# Mutating a minibinder against the glycerol uptake operon antiterminator regulatory protein

Target sequence: MAQLWRWLATSPVIAVVRSSDAVSEALAAPARCVLLATGDIASVGSDTHLFHTRGKIVFLHTDLIAGLGGDQAAVRFIARRLKPDGILTTHSQLIQAAHKEGLITIQSLFLLDSLAVKNGLTAVLKSRPAAVHVLPGILPRVIREIKATCRLPLIAGGLIRSRRDVEEALAAGAVACATGKTRLWWLGEELPAGTGAVREVVGEEH

Starting binder: MLDIYQFAFEFDRKMEELFDKAEEKFSEAEIAEVRVEAVKIMSERFRAFRKEPQTEGDIDDAYREAQERLEQLNN

Backbone model:
């Protein structure tokens, strides 16, 4: 856990791999965290291992991996056979099972209207993930509002296509941005650290 | 038929493809204007999910709507 936040403090971009074609660039890029959002039960184990040999932290987007069930047996399989560092899911019922297996947990919320936000935050308060992924990631005012009431680290994702998009999300309180735009995987240390829980985790104050 | 999760991520993927192609012809600022409209389209479809299931055809319709808005920029 602490290593993840330290890496995000210096490189606050998570590489979202949406096709097998992007694997090579994700391996080469300075982004330390990878979210696998493609593939199937037969391929993601090999990809996870490959990224681990390059020192990457690997998350599986369990909702997008073909052949994985949406149940607790799938979570046990992920933890014990695929062995990523964590998972990202919209299914709050999987969070506790994943946590119990020692996986880092990220729960996705949609910022598409006030009801979706309210319902998502209620679910997050019950499931207690390690971080919250918010989509789309280009609504800095909404991100600020959520950060004011939610103490969990926020990861902004969806429709993030420019350095400015990343900078605005971080300034709004996100600790990191998840993007499939490969050019952004190379930004690395050029970005300011996120303002939320990342400062709390890495700040050793006087 | 798609659940709301699949719809949101498929729409995001489709929009990324559209904007990647658009970079050959339009500036980042022009694309950013359409990206705001893409968020609106996604919100409208998310609300529609509360009333009835959405399909791949609904993603295609949402994609076409965003494409039309991009083509309507000052070109």
């Amino acid at each position: 856990m602490a290593q993840l936040w330290r890496w995000l403090a210096t490189s606050p971009v998570i590489a979202v791999v949406r096709s097998s074609d992007a694997v090579s660039e994700a391996l080469a890029a300075p982004a330390r965290c990878v979210l696998l959002a493609t593939g199937d039960i037969a391929s993601v184990g090999s990809d996870t291992h490959l990224f681990h040999t390059r020192g990457k932290i690997v998350f599986l987007h369990t909702d997008l991996i073909a052949g994985l069930g949406g149940d607790q047996a799938a979570v046990r399989f992920i933890a014990r056979r695929l062995k990523p560092d964590g998972i990202l899911t919209t299914h709050s019922q999987l969070i506790q099972a994943a946590h119990k297996e020692g996986l880092i947990t990220i729960q996705s919320l949609f910022l598409l209207d006030s009801l979706a936000v309210k319902n998502g935050l209620t679910a997050v308060l019950k499931s207690r993930p390690a971080a919250v992924h918010v989509l789309p990631g280009i609504l800095p005012r909404v991100i600020r509002e959520i950060k004011a009431t939610c103490r969990l680290p926020l990861i902004a994702g969806g429709l993030i296509r420019s350095r400015r998009d990343v900078e605005e999300a971080l300034a709004a309180g996100a600790v990191a941005c998840a993007t499939g735009k490969t050019r952004l995987w190379w930004l690395g240390e050029e970005l300011p650290a996120g303002t939320g829980a990342v400062r709390e985790v890495v700040g050793e104050e006087h | 038929m798609l659940d709301i999760y699949q719809f949101a991520f498929e729409f995001d993927r489709k929009m990324e493809e559209l904007f990647d192609k658009a970079e050959e012809k339009f500036s980042e600022a022009e694309i950013a204007e359409v990206r705001v409209e893409a968020v609106k389209i996604m919100s409208e479809r998310f609300r529609a999910f509360r009333k009835e299931p959405q399909t791949e055809g609904d993603i295609d319709d949402a994609y076409r709507e965003a494409q039309e808005r991009l083509e309507q920029l000052n070109n």

None of these binders was made or tested, so all structures and binding effects are predictions.

## Helix 1 and the target's basic loops

Is D12→Q/R13→F in the binder expected to enhance or reduce affinity? Enhance it. Position 12 trades a salt bridge to the target's R18 for packing against its G158 and L159. Position 13, previously without a steady partner, now rests on target R18 and L64. The added packing probably outweighs the lost charge pair. This becomes the template, the best design so far, on which the next round builds.

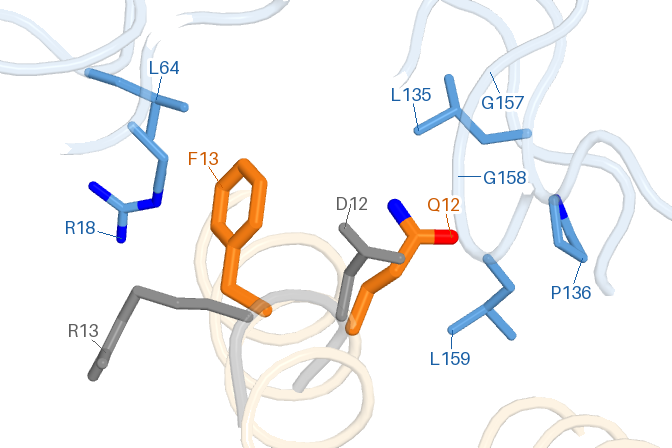
D12→Q/R13→F near target R18, L64, G158 and L159, with old side chains gray, new ones orange and target residues blue. The close-ups each come from a single predicted structure, whose polar contacts are dashed; the text counts only contacts that most of the models share.

Would D20→N/E23→M tighten or loosen the predicted grip? Loosen it, so the template stays. Both acids formed salt bridges with target R161 and K181, and E23 also reached R183. Their neutral replacements offer only a hydrogen bond and packing to R161, apparently a poor exchange on so positive a surface.

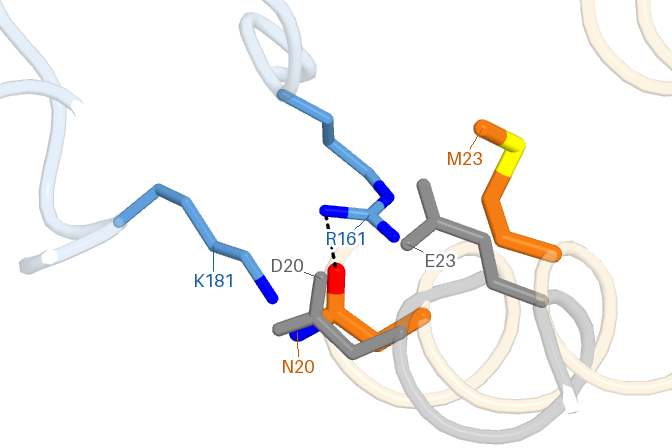
D20→N/E23→M beside target R161 and K181, with the old binder overlaid on the new pose.

## Around the target's F110

If we introduce Y5→N/V36→M, what happens to binding? Predicted binding increases, and both mutations are kept. N5 retains the tyrosine's packing on target T90 and F110 and adds a hydrogen bond to T90. M36 grazes target I138 and L139, where valine made no steady contact. Either could explain the gain.

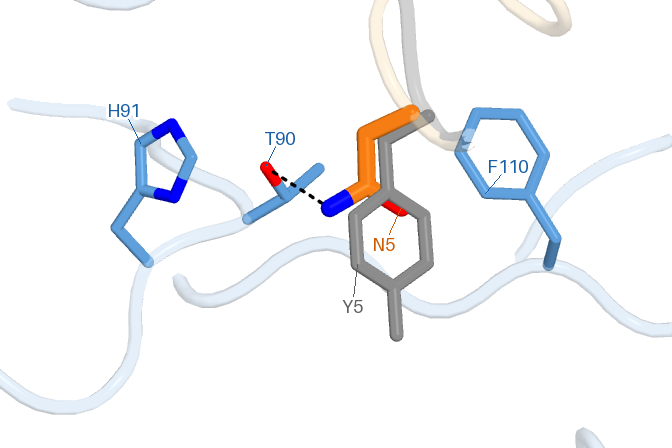
Y5→N with target T90, H91 and F110.

Does E37→K/F46→M weaken or strengthen the modelled grip? It weakens it, and the pair is dropped. F46 lay against target F110, L112 and A116, whereas M46 misses A116. Position 37 has no steady contact in either form, but its charge reversal may still matter, so methionine alone cannot be blamed.

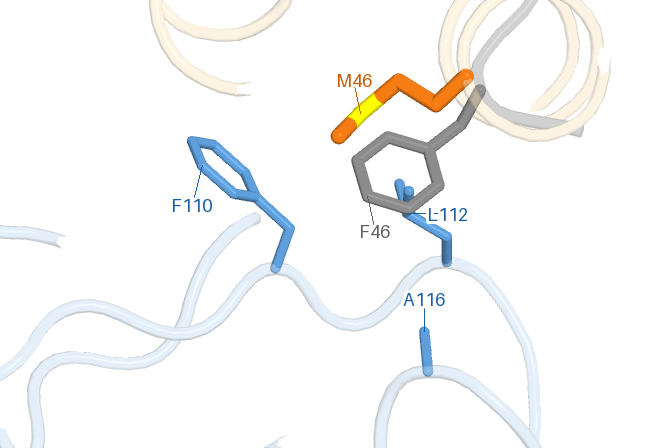
F46→M with target F110, L112 and A116.

Is I4→N/M15→F/F19→P/F46→R expected to raise or lower affinity? Lower it greatly, leaving the template unchanged. No reliable pose emerges, so there are no new contacts to interpret. Proline may disrupt helix 1 where F19 met target R161, and arginine brings charge to the nonpolar patch that F46 covered.

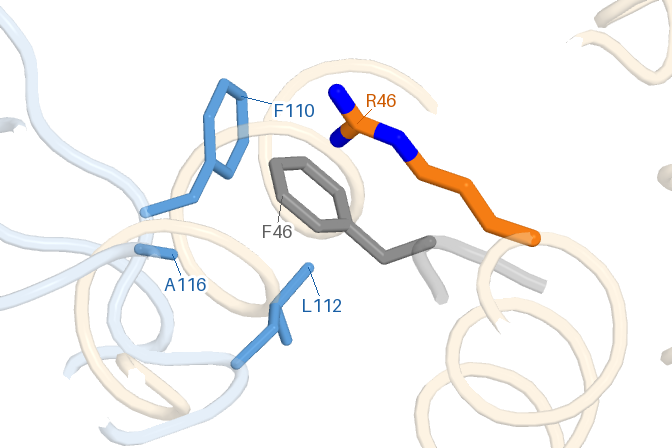
F46→R near target F110, L112 and A116, with the variant overlaid on the earlier design's pose.

Would A8→L/F46→M make the computed hold tighter or looser? Tighter, and both join the template. A8 touched only target F110, while the larger leucine also reaches L112. M46 this time keeps all the phenylalanine's partners, including target A116. Since F46→M also appeared in a losing pair, the difference seems to lie with its companion mutation.

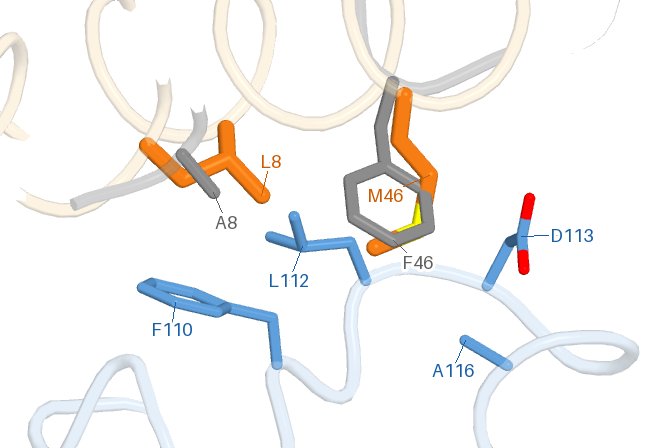
A8→L/F46→M among target F110, L112, D113 and A116.

## Facing the target's R18 and R161

Suppose we make F11→M/E17→D/A66→L. How does binding respond? It is predicted to increase, and all three carry forward. D17 forms a salt bridge to target R18 that E17 lacked. Positions 11 and 66 have no steady target contact, but may contribute through the binder's own fold.

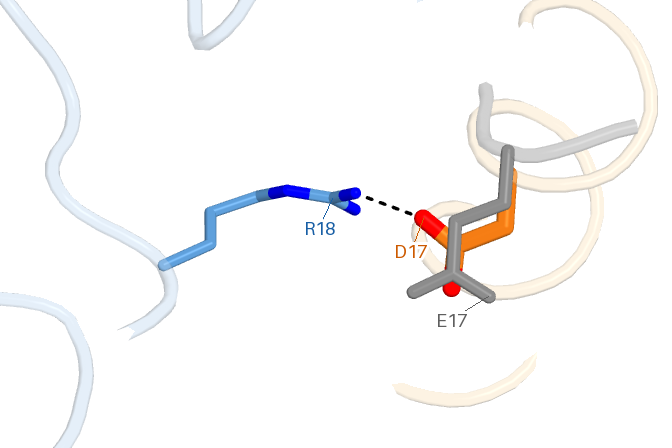
E17→D beside target R18.

Is the predicted grip weaker or stronger with L8→I/D20→E/A38→I? Weaker, so the template stands. I8 keeps the leucine's partners, and I38 turns a glancing contact with target L159 into packing. However, E20 bridges to target K181 without R161, and binder Q12 leaves target G158 and L159. Preserving a charge may not preserve its geometry.

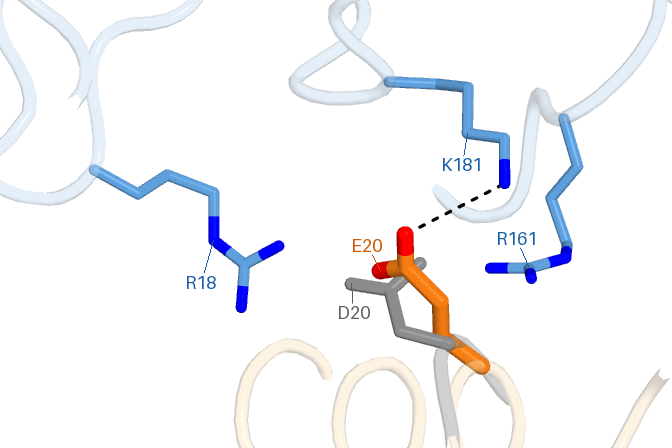
D20→E with target R18, R161 and K181.

Should we expect Q6→I/D17→V/F19→E/S43→Q to enhance or reduce affinity? Reduce it sharply, so none is kept. V17 loses the bridge to target R18. E19 gains one to target R161, but binder D20 loses its own. Positions 6 and 43 keep their partners. Removing the ring at 19 and crowding acids together are plausible costs, though neither is isolated.

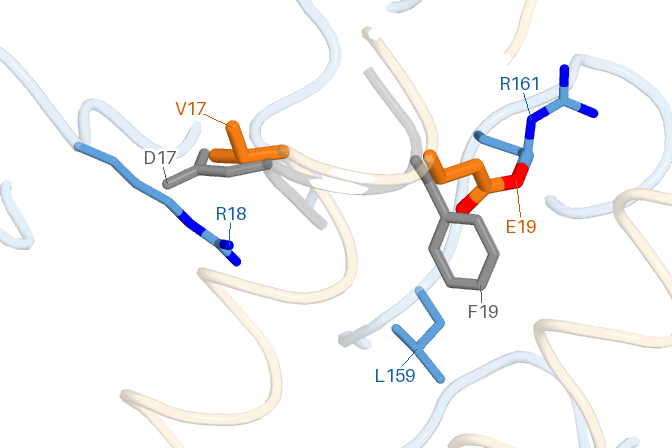
D17→V/F19→E near target R18, L159 and R161.

## The start of helix 1

What happens to binding with N5→H/F9→L? Predicted binding stays about level, and the template is retained. H5 hydrogen-bonds to target T90 as asparagine did. L9 keeps target L64 and F110 but gives up H61, T90 and L135, with little apparent cost.

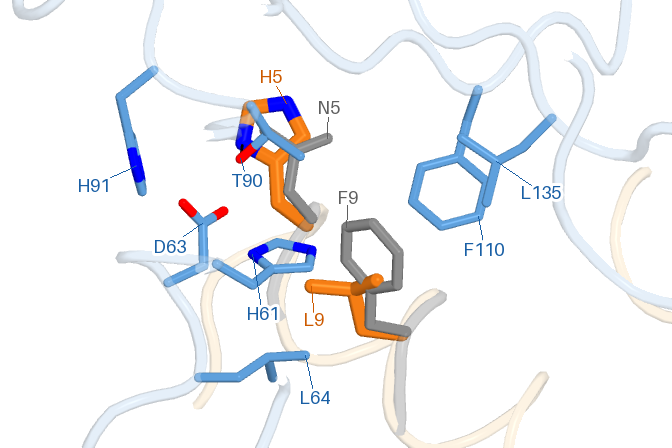
N5→H/F9→L among target H61, L64, T90, F110 and L135.

Does F9→M/D17→A weaken or strengthen the modelled grip? Neither appreciably, so the template remains. M9, like leucine, keeps only target L64 and F110, suggesting that a ring is optional here. A17 loses the bridge to target R18, which may be dispensable or offset by a new one from binder E16 to target R161.

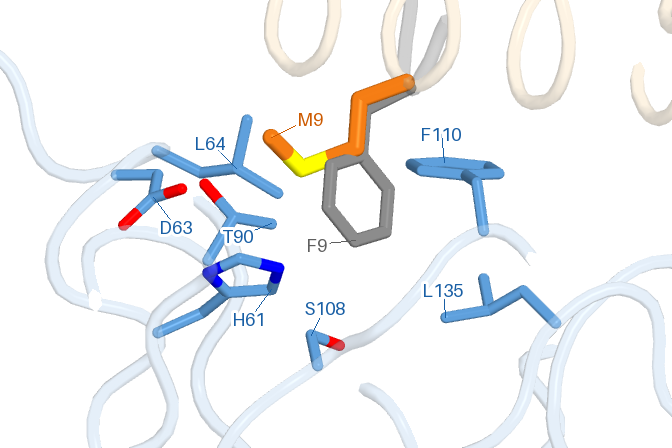
F9→M with target H61, L64, T90, F110 and L135.

## The acids of helix 1

Is Q6→N/L8→R/D20→Q expected to enhance or reduce affinity? Reduce it greatly, and the set is discarded. N6 remains peripheral. R8 still touches target F110 but loses L112, placing a charge on a hydrophobic surface. Q20 replaces salt bridges to target R161 and K181 with a hydrogen bond to R161. Both losses probably contribute.

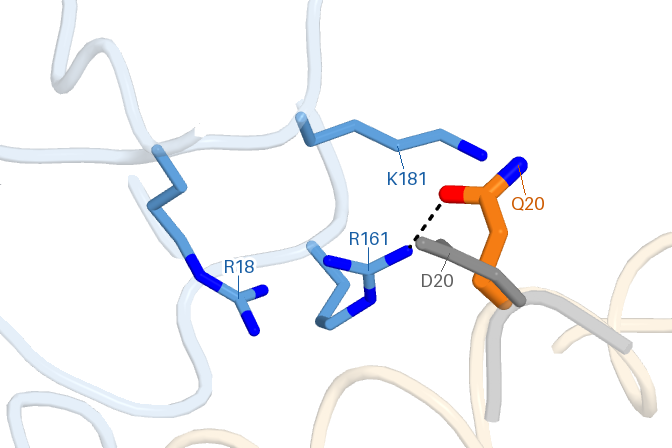
D20→Q beside target R18, R161 and K181.

Would F13→Y/D17→E tighten or loosen the predicted grip? Likely neither, and the template holds. Y13 preserves packing on target R18 and L64, though the backbone hydrogen bond to R18 goes. E17 loses the salt bridge to that arginine, again suggesting that this bridge is not essential.

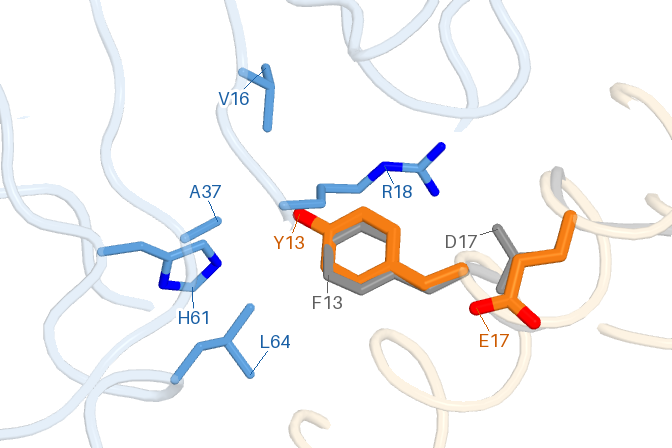
F13→Y/D17→E near target R18, A37 and L64.

If D3→P/E23→K goes in, what happens to binding? Computed binding decreases, so neither is adopted. P3 loses only a faint contact with target H91. E23 paired with target R161 and K181, whereas K23 sits near the positive R161 and R183. Repulsion in place of attraction is the likelier cause.

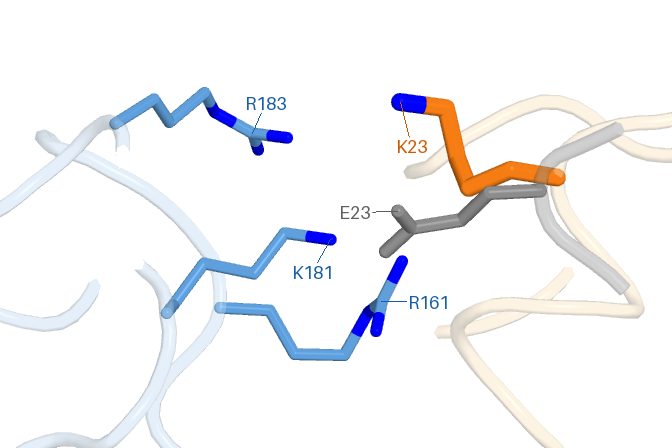
E23→K with target R161, K181 and R183.

## Helix 2 and the edges of the interface

Does E10→Y/A29→D/R35→K/Q67→K weaken or strengthen the predicted grip? It strengthens it, giving a new template. Previously unengaged positions find partners: Y10 lies against target L64, and D29 bridges to target R164. K35 keeps the arginine's bridge to target D165 and adds packing on I138 and R161, while position 67 stays out of contact. No single mutation can claim the gain.

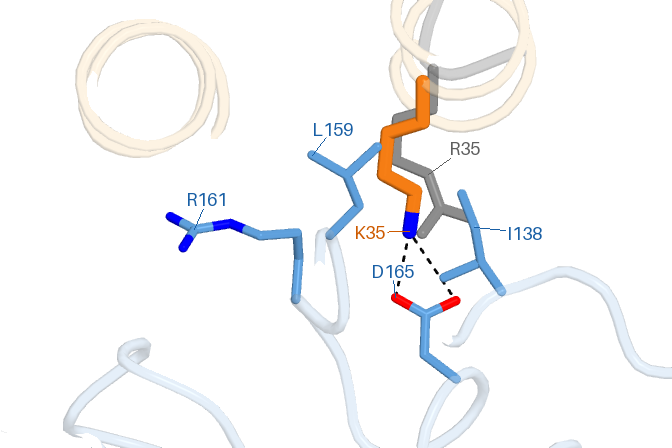
R35→K among target I138, L159, R161 and D165.

Is N5→T/F19→D/D29→Q expected to raise or lower affinity? Lower it substantially, so the template is unchanged. T5 preserves the hydrogen bond to target T90. F19 rested on target L159 and R161, but D19 only brushes R161, and Q29 loses the bridge to target R164. Those losses probably explain the drop.

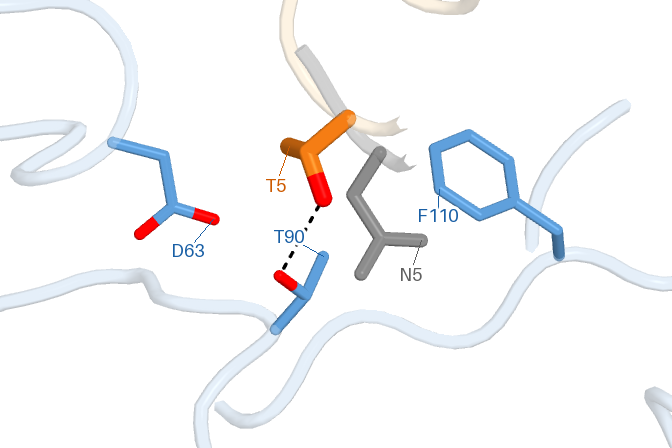
N5→T with target D63, T90 and F110.

## The whole interface

The best design comes from round 15 and is predicted to bind far better than the start. It accumulates the mutations of rounds 1, 3, 6, 7 and 15.

Final binder: MLDINQFLFYMQFKMEDLFDKAEEKFSEDEIAEVKMEAVKIMSERMRAFRKEPQTEGDIDDAYRELKERLEQLNN

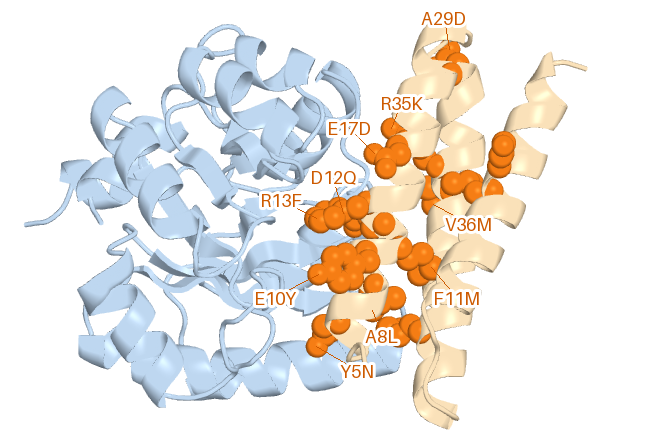
The final complex, with the target pale blue, the binder pale orange and side chains that differ from the start as orange spheres.

The predictions favor acids facing the target's basic residues: binder E16, D20 and E23 toward the cluster of R18, R161 and K181, and binder E28 and D29 toward R164. Conversely, binder K35 and R50 pair with target D165 and D113.

They also favor nonpolar packing, with binder L8, M42 and M46 on the patch around target F110 and L112, an aromatic ring at 13 against target R18 and L64, and F19 against target L159 and R161. Binder position 5 suits a hydrogen-bonding partner for target T90. Position 9 appears to accept phenylalanine, leucine or methionine, and the acid at 17 seems optional.

The changes to avoid are replacing binder D20, even with glutamate, removing the acid at 23, putting arginine at 8 or 46, and exchanging F19 for proline or an acid. Each came with other mutations, so the firmest lessons are the repeated ones: every round that altered D20, E23 or F19 lowered predicted binding.